A nanobody against a PqqD family chaperone

The starting design is a nanobody of 118 residues, modelled with all three of its binding loops, CDR1 to CDR3, against a lasso peptide biosynthesis PqqD family chaperone from Pseudonocardiaceae. Every structure and every effect on binding described here is computed rather than measured.

Target sequence, possibly one domain of the protein: MSLELRNHVTTADADDGVALLDEISGQYWQLNGSGAQVLRLMLDGATQQDAVDLLTSRYRVTRERADEDVTLLIASLQEAGLAQ

Starting nanobody: QVQLQESGGGLVQAGGSLRLSCAASGTTVRTYVTGWYRQAPGKEREFVATILAAGLTNYADSVKGRFTISRDNAKNTVYLQMNSLKPEDTAVYYCAVKRGITDPTQYWGQGTQVTVSS

Folding the sequences together gives this model.
């Protein structure tokens, strides 16, 4: 599964993460830590499996938990209207 | 069933800080959307901050740069760090949770009073 932001969503680097601006609504969202790392990786074209590999190699998490967390990130972005 | 208990409110002078806690049971803060809201006397309840399941955060314009929402999944608790408090921040602060942004069912805590004196 790959990740694609909607056309009206832009990203920018923030303090220790990524800011996402919805240019239609004017809302911005902030994502920090490992979530920001996963987001950047997947926006560069990585798959969910690649993101899980990143998380398990860098953090003390199981593959199952990492897979759940990546799924939650994608679902949250979609629910917030930021991704397709 | 879902239960939420706010704590950490009190009286503080302008410019001061408080940290609110929202301890949850019957749900997990890791997978739910959690928000902080506030209601001043004679006003409608207003949005303050939210944290999504994946850790995405959003803030009301009036609190950006001063307030930080965070969570501790091991303690099943969401926090609101409030810095540079102003008298206009005086209100009862509520936490609320729901399964997703679009879920119509939202569970509320009982609220905690924050009073900021000049």
């Amino acid at each position: 599964m790959s990740l694609e932001l909607r056309n009206h969503v832009t990203t920018a680097d923030a303090d220790d993460g990524v800011a996402l601006l919805d240019e239609i609504s004017g809302q911005y969202w902030q994502l920090n830590g490992s979530g920001a790392q996963v987001l950047r990786l997947m926006l560069d074209g990585a798959t969910q499996q690649d993101a899980v590999d990143l998380l398990t190699s860098r953090y003390r998490v199981t593959r199952e938990r990492a897979d759940e967390d990546v799924t939650l990130l994608i679902a949250s972005l979609q629910e917030a209207g930021l991704a397709q | 069933q879902v239960q939420l208990q706010e704590s950490g409110g009190g009286l503080v002078q302008a410019g001061g800080s408080l940290r609110l806690s929202c301890a949850a049971s019957g749900t997990t803060v890791r997978t739910y959307v959690t928000g902080w809201y506030r209601q001043a006397p004679g006003k409608e309840r207003e949005f303050v901050a939210t944290i999504l399941a994946a850790g995405l955060t959003n803030y009301a314009d009036s609190v950006k740069g001063r307030f930080t929402i965070s969570r501790d999944n091991a303690k099943n608790t969401v926090y609101l760090q409030m810095n540079s408090l102003k008298p206009e921040d005086t209100a009862v602060y509520y936490c609320a949770v729901k399964r997703g942004i679009t879920d119509p069912t939202q569970y509320w805590g009982q609220g905690t009073q924050v009073t900021v004196s000049s």

Numbering runs sequentially along each chain and follows no antibody scheme. In CDR2, Thr57 and Asn58 hydrogen bond to the backbone of a target strand at Gln30 and Tyr28. Thr50, Leu52, Leu56 and Asn58 gather around the target's Trp29, while Ala54 touches Leu73 on a neighbouring helix. Along that helix, Arg30 of CDR1 forms salt bridges with Glu68 and Asp69, and Ile101 of CDR3 rests on Glu79 and Ala80. This design is the first running best, and all mutations are made in the nanobody.

The first design puts proline in place of Ile101, and predicted affinity decreases. Isoleucine contacts the target's Glu79 and Ala80 and makes a backbone hydrogen bond to Glu79. Proline keeps only the packing against Glu79, plausibly because it has no backbone NH to donate. One hydrogen bond from Thr57 to the target's Gln30 also disappears. Isoleucine stays.

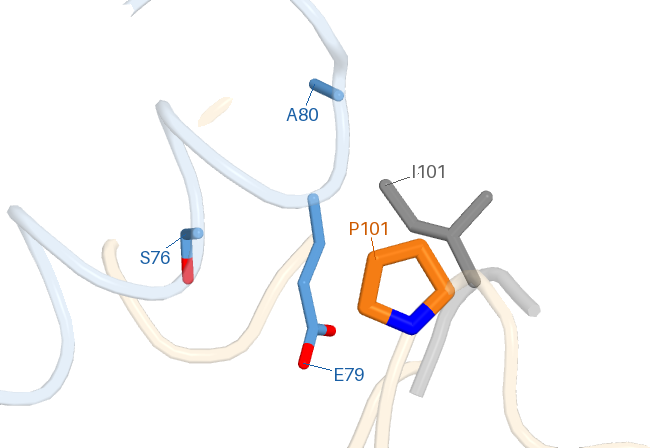
Proline in place of Ile101 near target Ser76, Glu79 and Ala80, with the old side chain gray, the new one orange and target residues blue. Only one of the repeated predictions is pictured each time, with dashes for its possible hydrogen bonds; some don't hold up in repeat predictions, and the text doesn't count them.

Serine in place of Gly55, with isoleucine in place of Asn58, comes out far behind in the prediction, and no reliable pose emerges. Gly55 only grazes the target's Gln30 and Leu31, but glycine can adopt backbone angles that other residues resist. Asn58 hydrogen bonds to the target's Tyr28 backbone, which an isoleucine side chain cannot do. Either change could be responsible, and both are dropped.

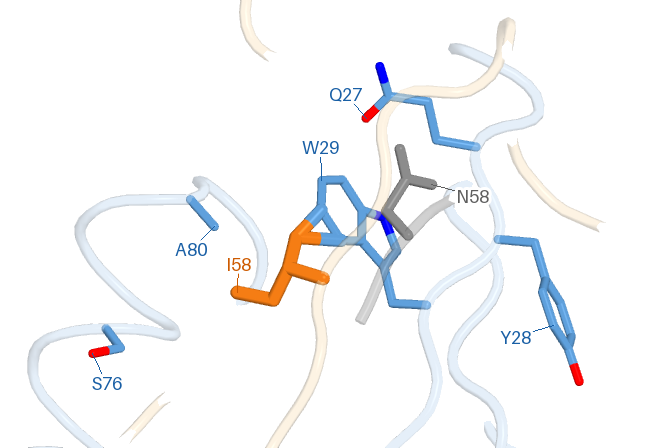
Isoleucine in place of Asn58, with target Gln27, Tyr28, Trp29, Ser76 and Ala80.

With glutamine in place of Asn58 and serine in place of Gly100, predicted binding is improved. Glutamine still lies against the target's Trp29 but gives up the hydrogen bond to Tyr28. In CDR3, the serine hydroxyl bonds to the target's Glu79, which glycine hardly reached. That new bond may outweigh the lost one, although the two effects cannot be separated. This design becomes the running best.

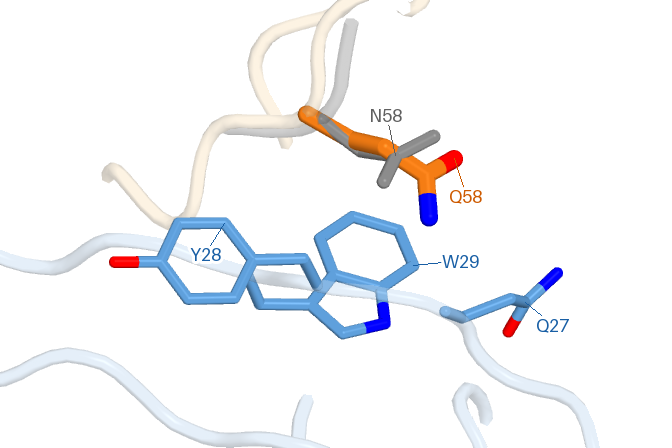
Glutamine in place of Asn58, with target Gln27, Tyr28 and Trp29.

Asparagine in place of Leu52 is predicted to be strongly deleterious, leaving the model unsure how the proteins meet. Leucine sits against the target's Trp29. Asparagine is similar in size but polar, so this single mutation suggests that the position needs a hydrophobic side chain. Leucine is retained.

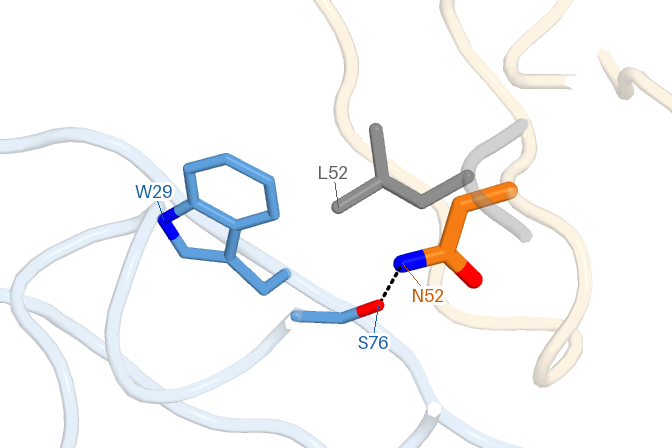
Asparagine in place of Leu52, with target Trp29 and Ser76.

The next design has asparagine in place of Arg30 and glutamine in place of Ala54. It underperforms badly in silico and finds no dependable pose. Asparagine lacks the charge and reach with which arginine engages the target's Glu68 and Asp69, while glutamine brings a polar amide to where alanine touches Leu73. Both are plausible costs, and neither mutation is kept.

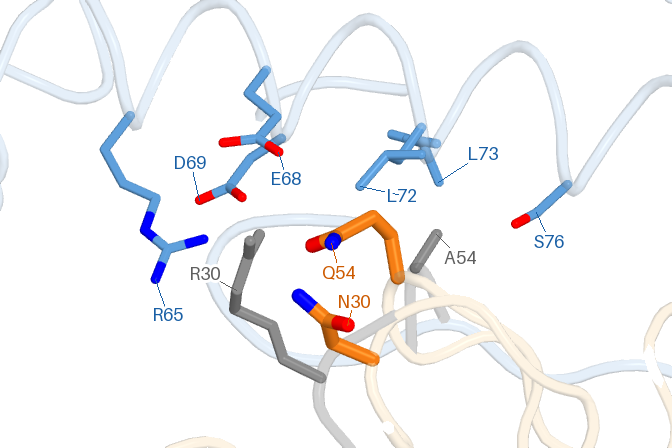
Asparagine in place of Arg30 and glutamine in place of Ala54, with target Arg65, Glu68, Asp69, Leu72, Leu73 and Ser76.

Threonine in place of Gln58, together with leucine in place of Ile101, increases predicted affinity. Threonine keeps the contact with the target's Trp29 and adds hydrogen bonds to Gln27 and the Tyr28 backbone, so its short hydroxyl side chain appears to suit the strand. Leucine covers Glu79 and Ala80 as isoleucine did, and restores a backbone bond to Glu79 that the previous design lacked. The nanobody's Thr50 loses contact with Trp29. The gain belongs to the pair, and both enter the running best.

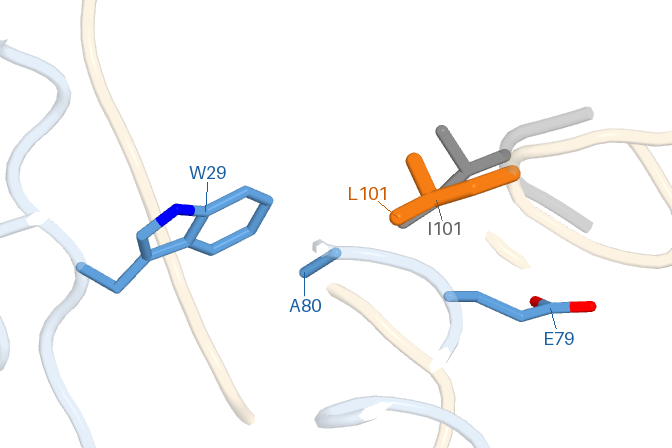
Leucine in place of Ile101, with target Trp29, Glu79 and Ala80.

When phenylalanine is put in place of Gly55 and valine in place of Thr58, predicted binding is greatly reduced, with no trustworthy pose. Valine has threonine's shape but lacks the hydroxyl for bonding to the target's Gln27 and Tyr28. Phenylalanine adds a large ring where the loop had no side chain and may distort it. The pair is discarded.

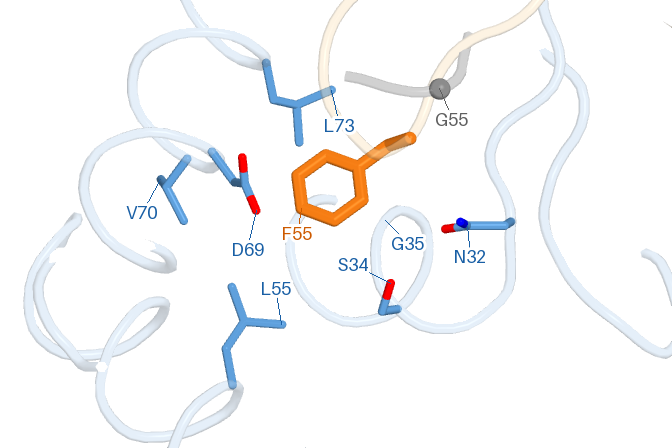
Phenylalanine in place of Gly55, with target Asn32, Ser34, Gly35, Leu55, Asp69, Val70 and Leu73.

A design with leucine in place of Gly55 and valine in place of Thr102 falls far behind in the prediction, and its placement is uncertain. In the running best, Thr102 of CDR3 hydrogen bonds to the target's Glu79, a role valine's side chain cannot fill. Suspicion also grows around replacing Gly55, though that change is again not isolated. Neither is carried forward.

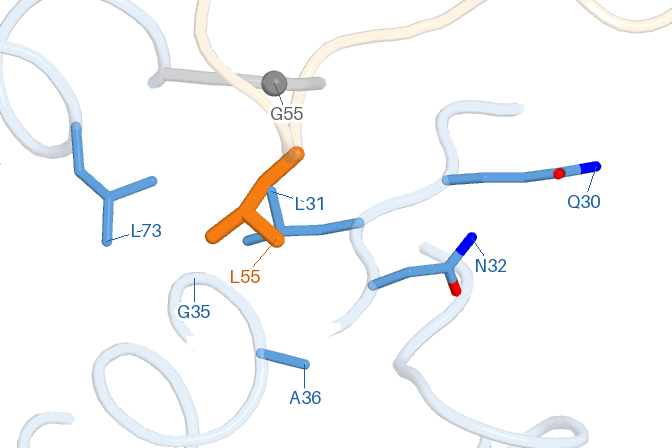
Leucine in place of Gly55, laid onto the earlier design's pose, with target Gln30, Leu31, Asn32, Gly35, Ala36 and Leu73.

Glutamate in place of Leu52 and asparagine in place of Thr58 sharply decrease predicted affinity, and the complex has no settled arrangement. Asparagine served at position 58 in the starting design, so glutamate is the likelier cause. It would put a charge where leucine nestles against the target's Trp29 and Ser76. The running best stands.

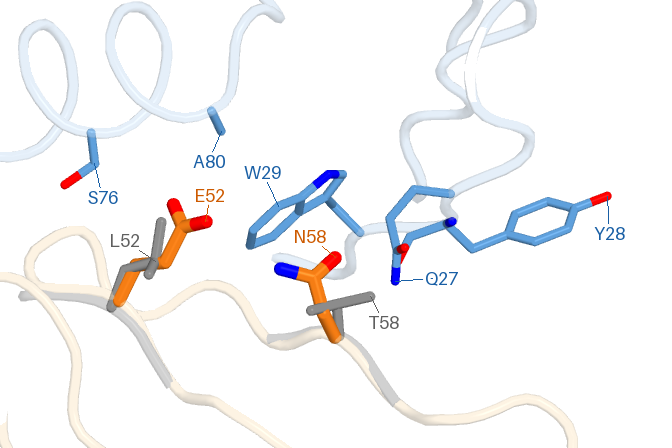
Glutamate in place of Leu52 and asparagine in place of Thr58, laid onto the earlier design's pose, with target Gln27, Tyr28, Trp29, Ser76 and Ala80.

Glutamine in place of Arg30, combined with isoleucine in place of Ser100, is predicted to be highly deleterious and yields no credible pose. Neutral glutamine cannot reproduce the salt bridge to the target's Asp69, and isoleucine cannot supply serine's hydrogen bond to Glu79. The loss may reflect weaker contact with either acidic site or both. Arginine and serine remain.

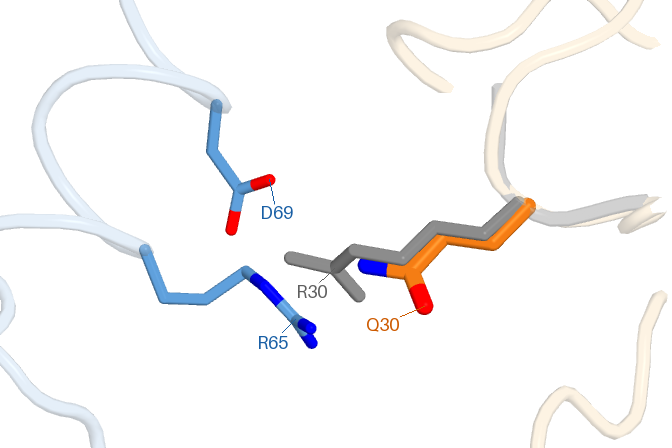
Glutamine in place of Arg30, laid onto the earlier design's pose, with target Arg65 and Asp69.

With isoleucine in place of Thr31 and asparagine in place of Tyr59, predicted binding is essentially unchanged. Threonine brushes the target's Glu68 and Leu72, and isoleucine brushes only Leu72. Tyrosine's faint contact with the target's Gln30 gives way to no lasting contact. Both positions seem peripheral in this design, and the mutations are not adopted.

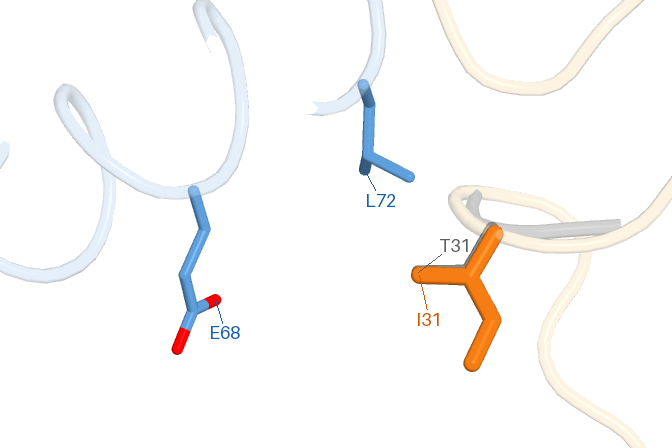
Isoleucine in place of Thr31, with target Glu68 and Leu72.

Isoleucine in place of Leu56 underperforms by a wide margin in silico, and the model cannot place the nanobody with confidence. Leucine fits among the target's Trp29, Leu31, Ser76 and Leu77, bridging strand and helix. Isoleucine is just as large and similarly hydrophobic but branches closer to the backbone, so this site appears to select for shape. Leucine stays.

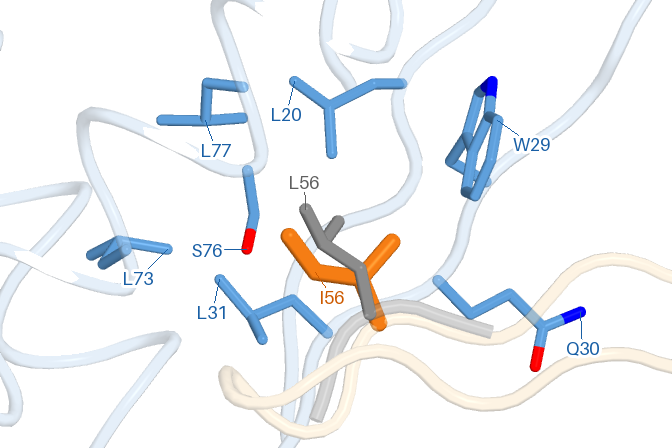
Isoleucine in place of Leu56, laid onto the earlier design's pose, with target Leu20, Trp29, Gln30, Leu31, Leu73, Ser76 and Leu77.

Serine in place of Thr57 is predicted to be about neutral. Both residues pair with the target's Gln30 through a hydrogen bond between backbones, which probably explains why the methyl group is dispensable. The running best keeps threonine.

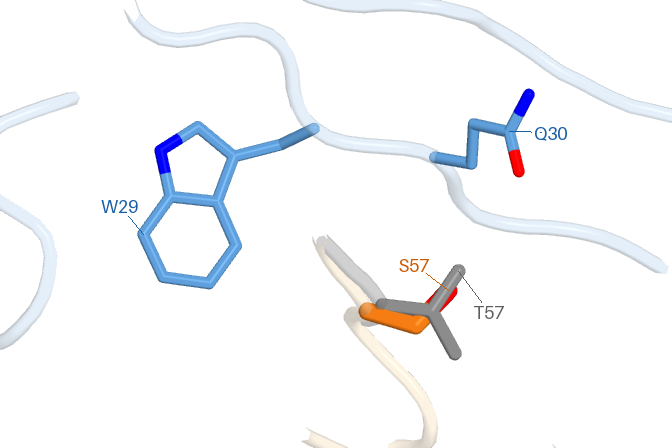
Serine in place of Thr57, with target Trp29 and Gln30.

Phenylalanine in place of Leu52, along with proline in place of Gly55, greatly reduces predicted binding and gives no convincing pose. The aromatic ring may be too bulky for leucine's space beside the target's Trp29 and Ser76, and proline would restrict the loop where glycine leaves it flexible. Their contributions cannot be told apart, and both are set aside.

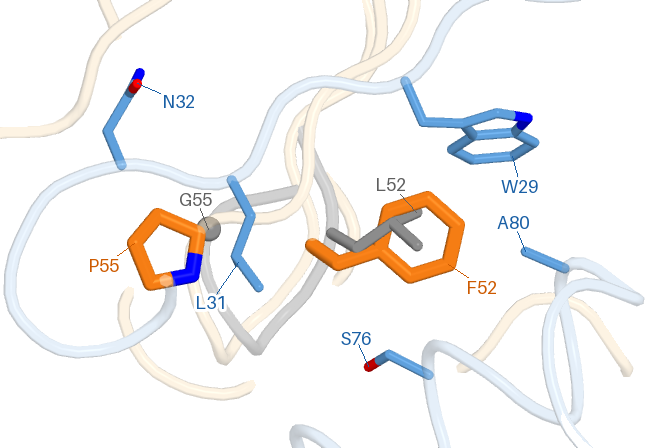
Phenylalanine in place of Leu52 and proline in place of Gly55, with target Trp29, Leu31, Asn32, Ser76 and Ala80.

Leucine in place of Ala54 comes out far ahead in the prediction. Alanine touches only the target's Leu73, whereas leucine also reaches Gly35, Val38 and Asp69, apparently filling a largely hydrophobic hollow between helices. Nearby, the nanobody's Arg30 gains packing against Asp69, Thr31 against Leu72 and Ala53 against Leu73, although Leu52 loses contact with Trp29. This single mutation accounts for the gain and joins the running best.

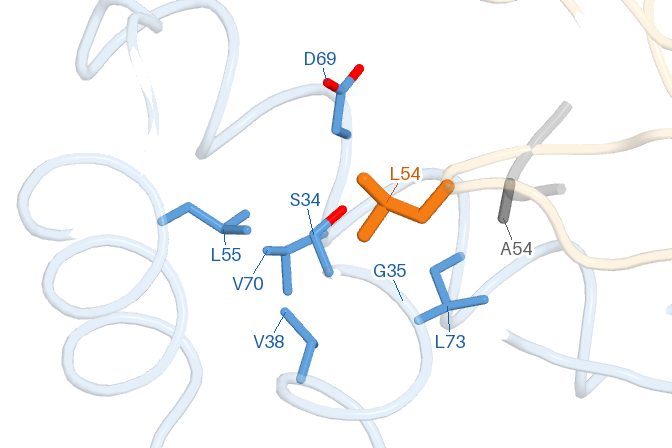
Leucine in place of Ala54, with target Ser34, Gly35, Val38, Leu55, Asp69, Val70 and Leu73.

Arginine in place of Ser100 leaves predicted affinity about level. Serine by now scarcely touches the target's Glu79, while arginine lies against it and forms a salt bridge. The nanobody's Leu56 also gains contact with Ser76, but Thr102 loses its hydrogen bond to Glu79. One polar partner may simply be displacing another. Serine is kept.

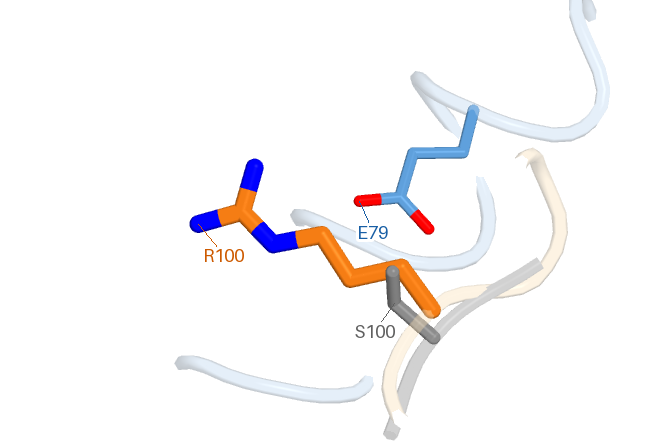
Arginine in place of Ser100, with target Glu79.

A design carrying leucine in place of Arg30 and phenylalanine in place of Leu56 strongly underperforms in silico. Leucine makes no persistent target contact, so the salt bridges to Glu68 and Asp69 vanish. Phenylalanine keeps the contacts with the target's Trp29, Leu31 and Leu77 and adds Leu73, Ser76 and Leu82. The nanobody shifts, however, with Thr31 and Tyr32 engaging the target's Arg65 and Leu52 moving from Ser76 to Leu72. The lost charge, the larger ring or both may outweigh the added contacts. Neither change is retained.

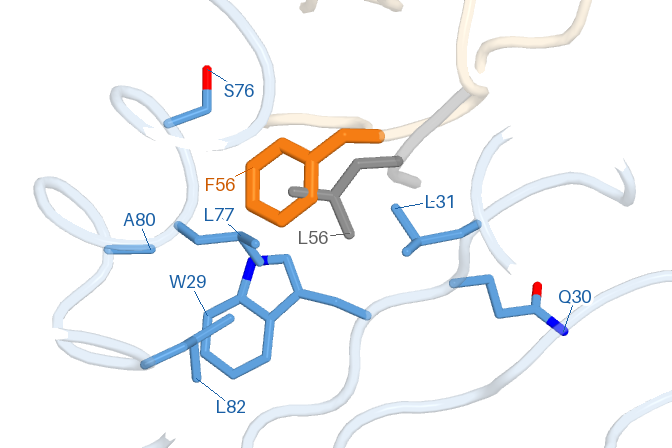
Phenylalanine in place of Leu56, with target Trp29, Gln30, Leu31, Ser76, Leu77, Ala80 and Leu82.

Lysine in place of Arg30, with methionine in place of Ser100, decreases predicted affinity greatly. Lysine retains the salt bridge to the target's Glu68 but loses the one to Asp69, along with the packing on Arg65 and Asp69. The nanobody's Thr31 also leaves Leu72. Methionine rests on Glu79, and Leu52 and Leu56 gain contacts with Trp29 and Ser76, respectively. Since position 100 tolerated a long arginine, lysine is the likelier cause, perhaps because its amine cannot span two carboxylates as a guanidinium group can. Both mutations are dropped.

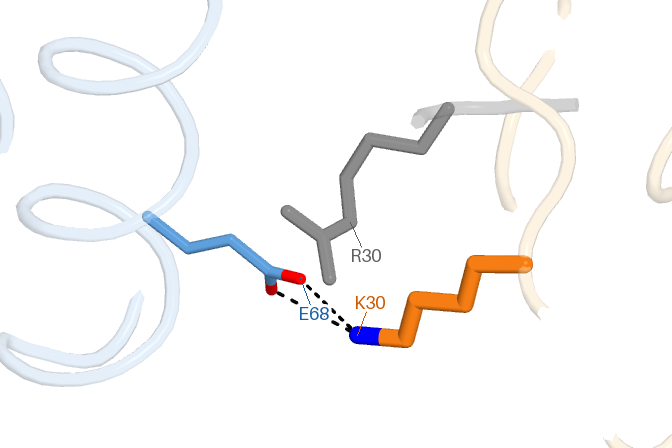
Lysine in place of Arg30, with the old binder laid onto the new pose and target Glu68 drawn.

The best design overall is the one that introduced leucine in place of Ala54. It also carries threonine in place of Asn58, serine in place of Gly100 and leucine in place of Ile101. Its interface is modelled with confidence, and its predicted binding is greatly improved over the start.

Final nanobody: QVQLQESGGGLVQAGGSLRLSCAASGTTVRTYVTGWYRQAPGKEREFVATILALGLTTYADSVKGRFTISRDNAKNTVYLQMNSLKPEDTAVYYCAVKRSLTDPTQYWGQGTQVTVSS

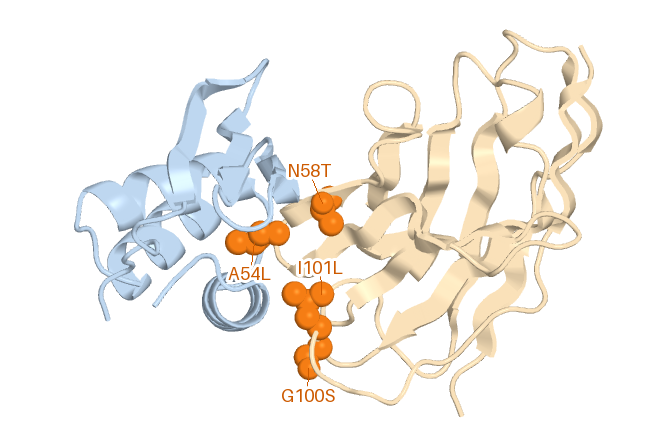
The whole final complex, with the target pale blue, the nanobody pale orange and side chains that differ from the start as orange spheres.

Against this target, the predictions favor a hydrophobic CDR2 flanked by polar contacts. Leucine at nanobody position 54 fills the space by the target's Gly35, Val38 and Leu73, leucine at 56 fits against Trp29, Leu31 and Leu77, and leucine at 52 lies on Ser76. The target strand takes backbone pairing from threonine or serine at 57 and a hydrogen bond from threonine at 58. Arginine at 30 suits the target's Glu68 and Asp69 despite the like charge of Arg65 nearby. Leu101 and Thr102 of the nanobody hold the target's Glu79, while position 100 accepts serine or arginine.

The predictions disfavor a polar residue at 52, isoleucine at 56 and proline at 101. They also favor keeping Arg30 and Gly55, since every design replacing either falls far behind, though always with a second mutation present.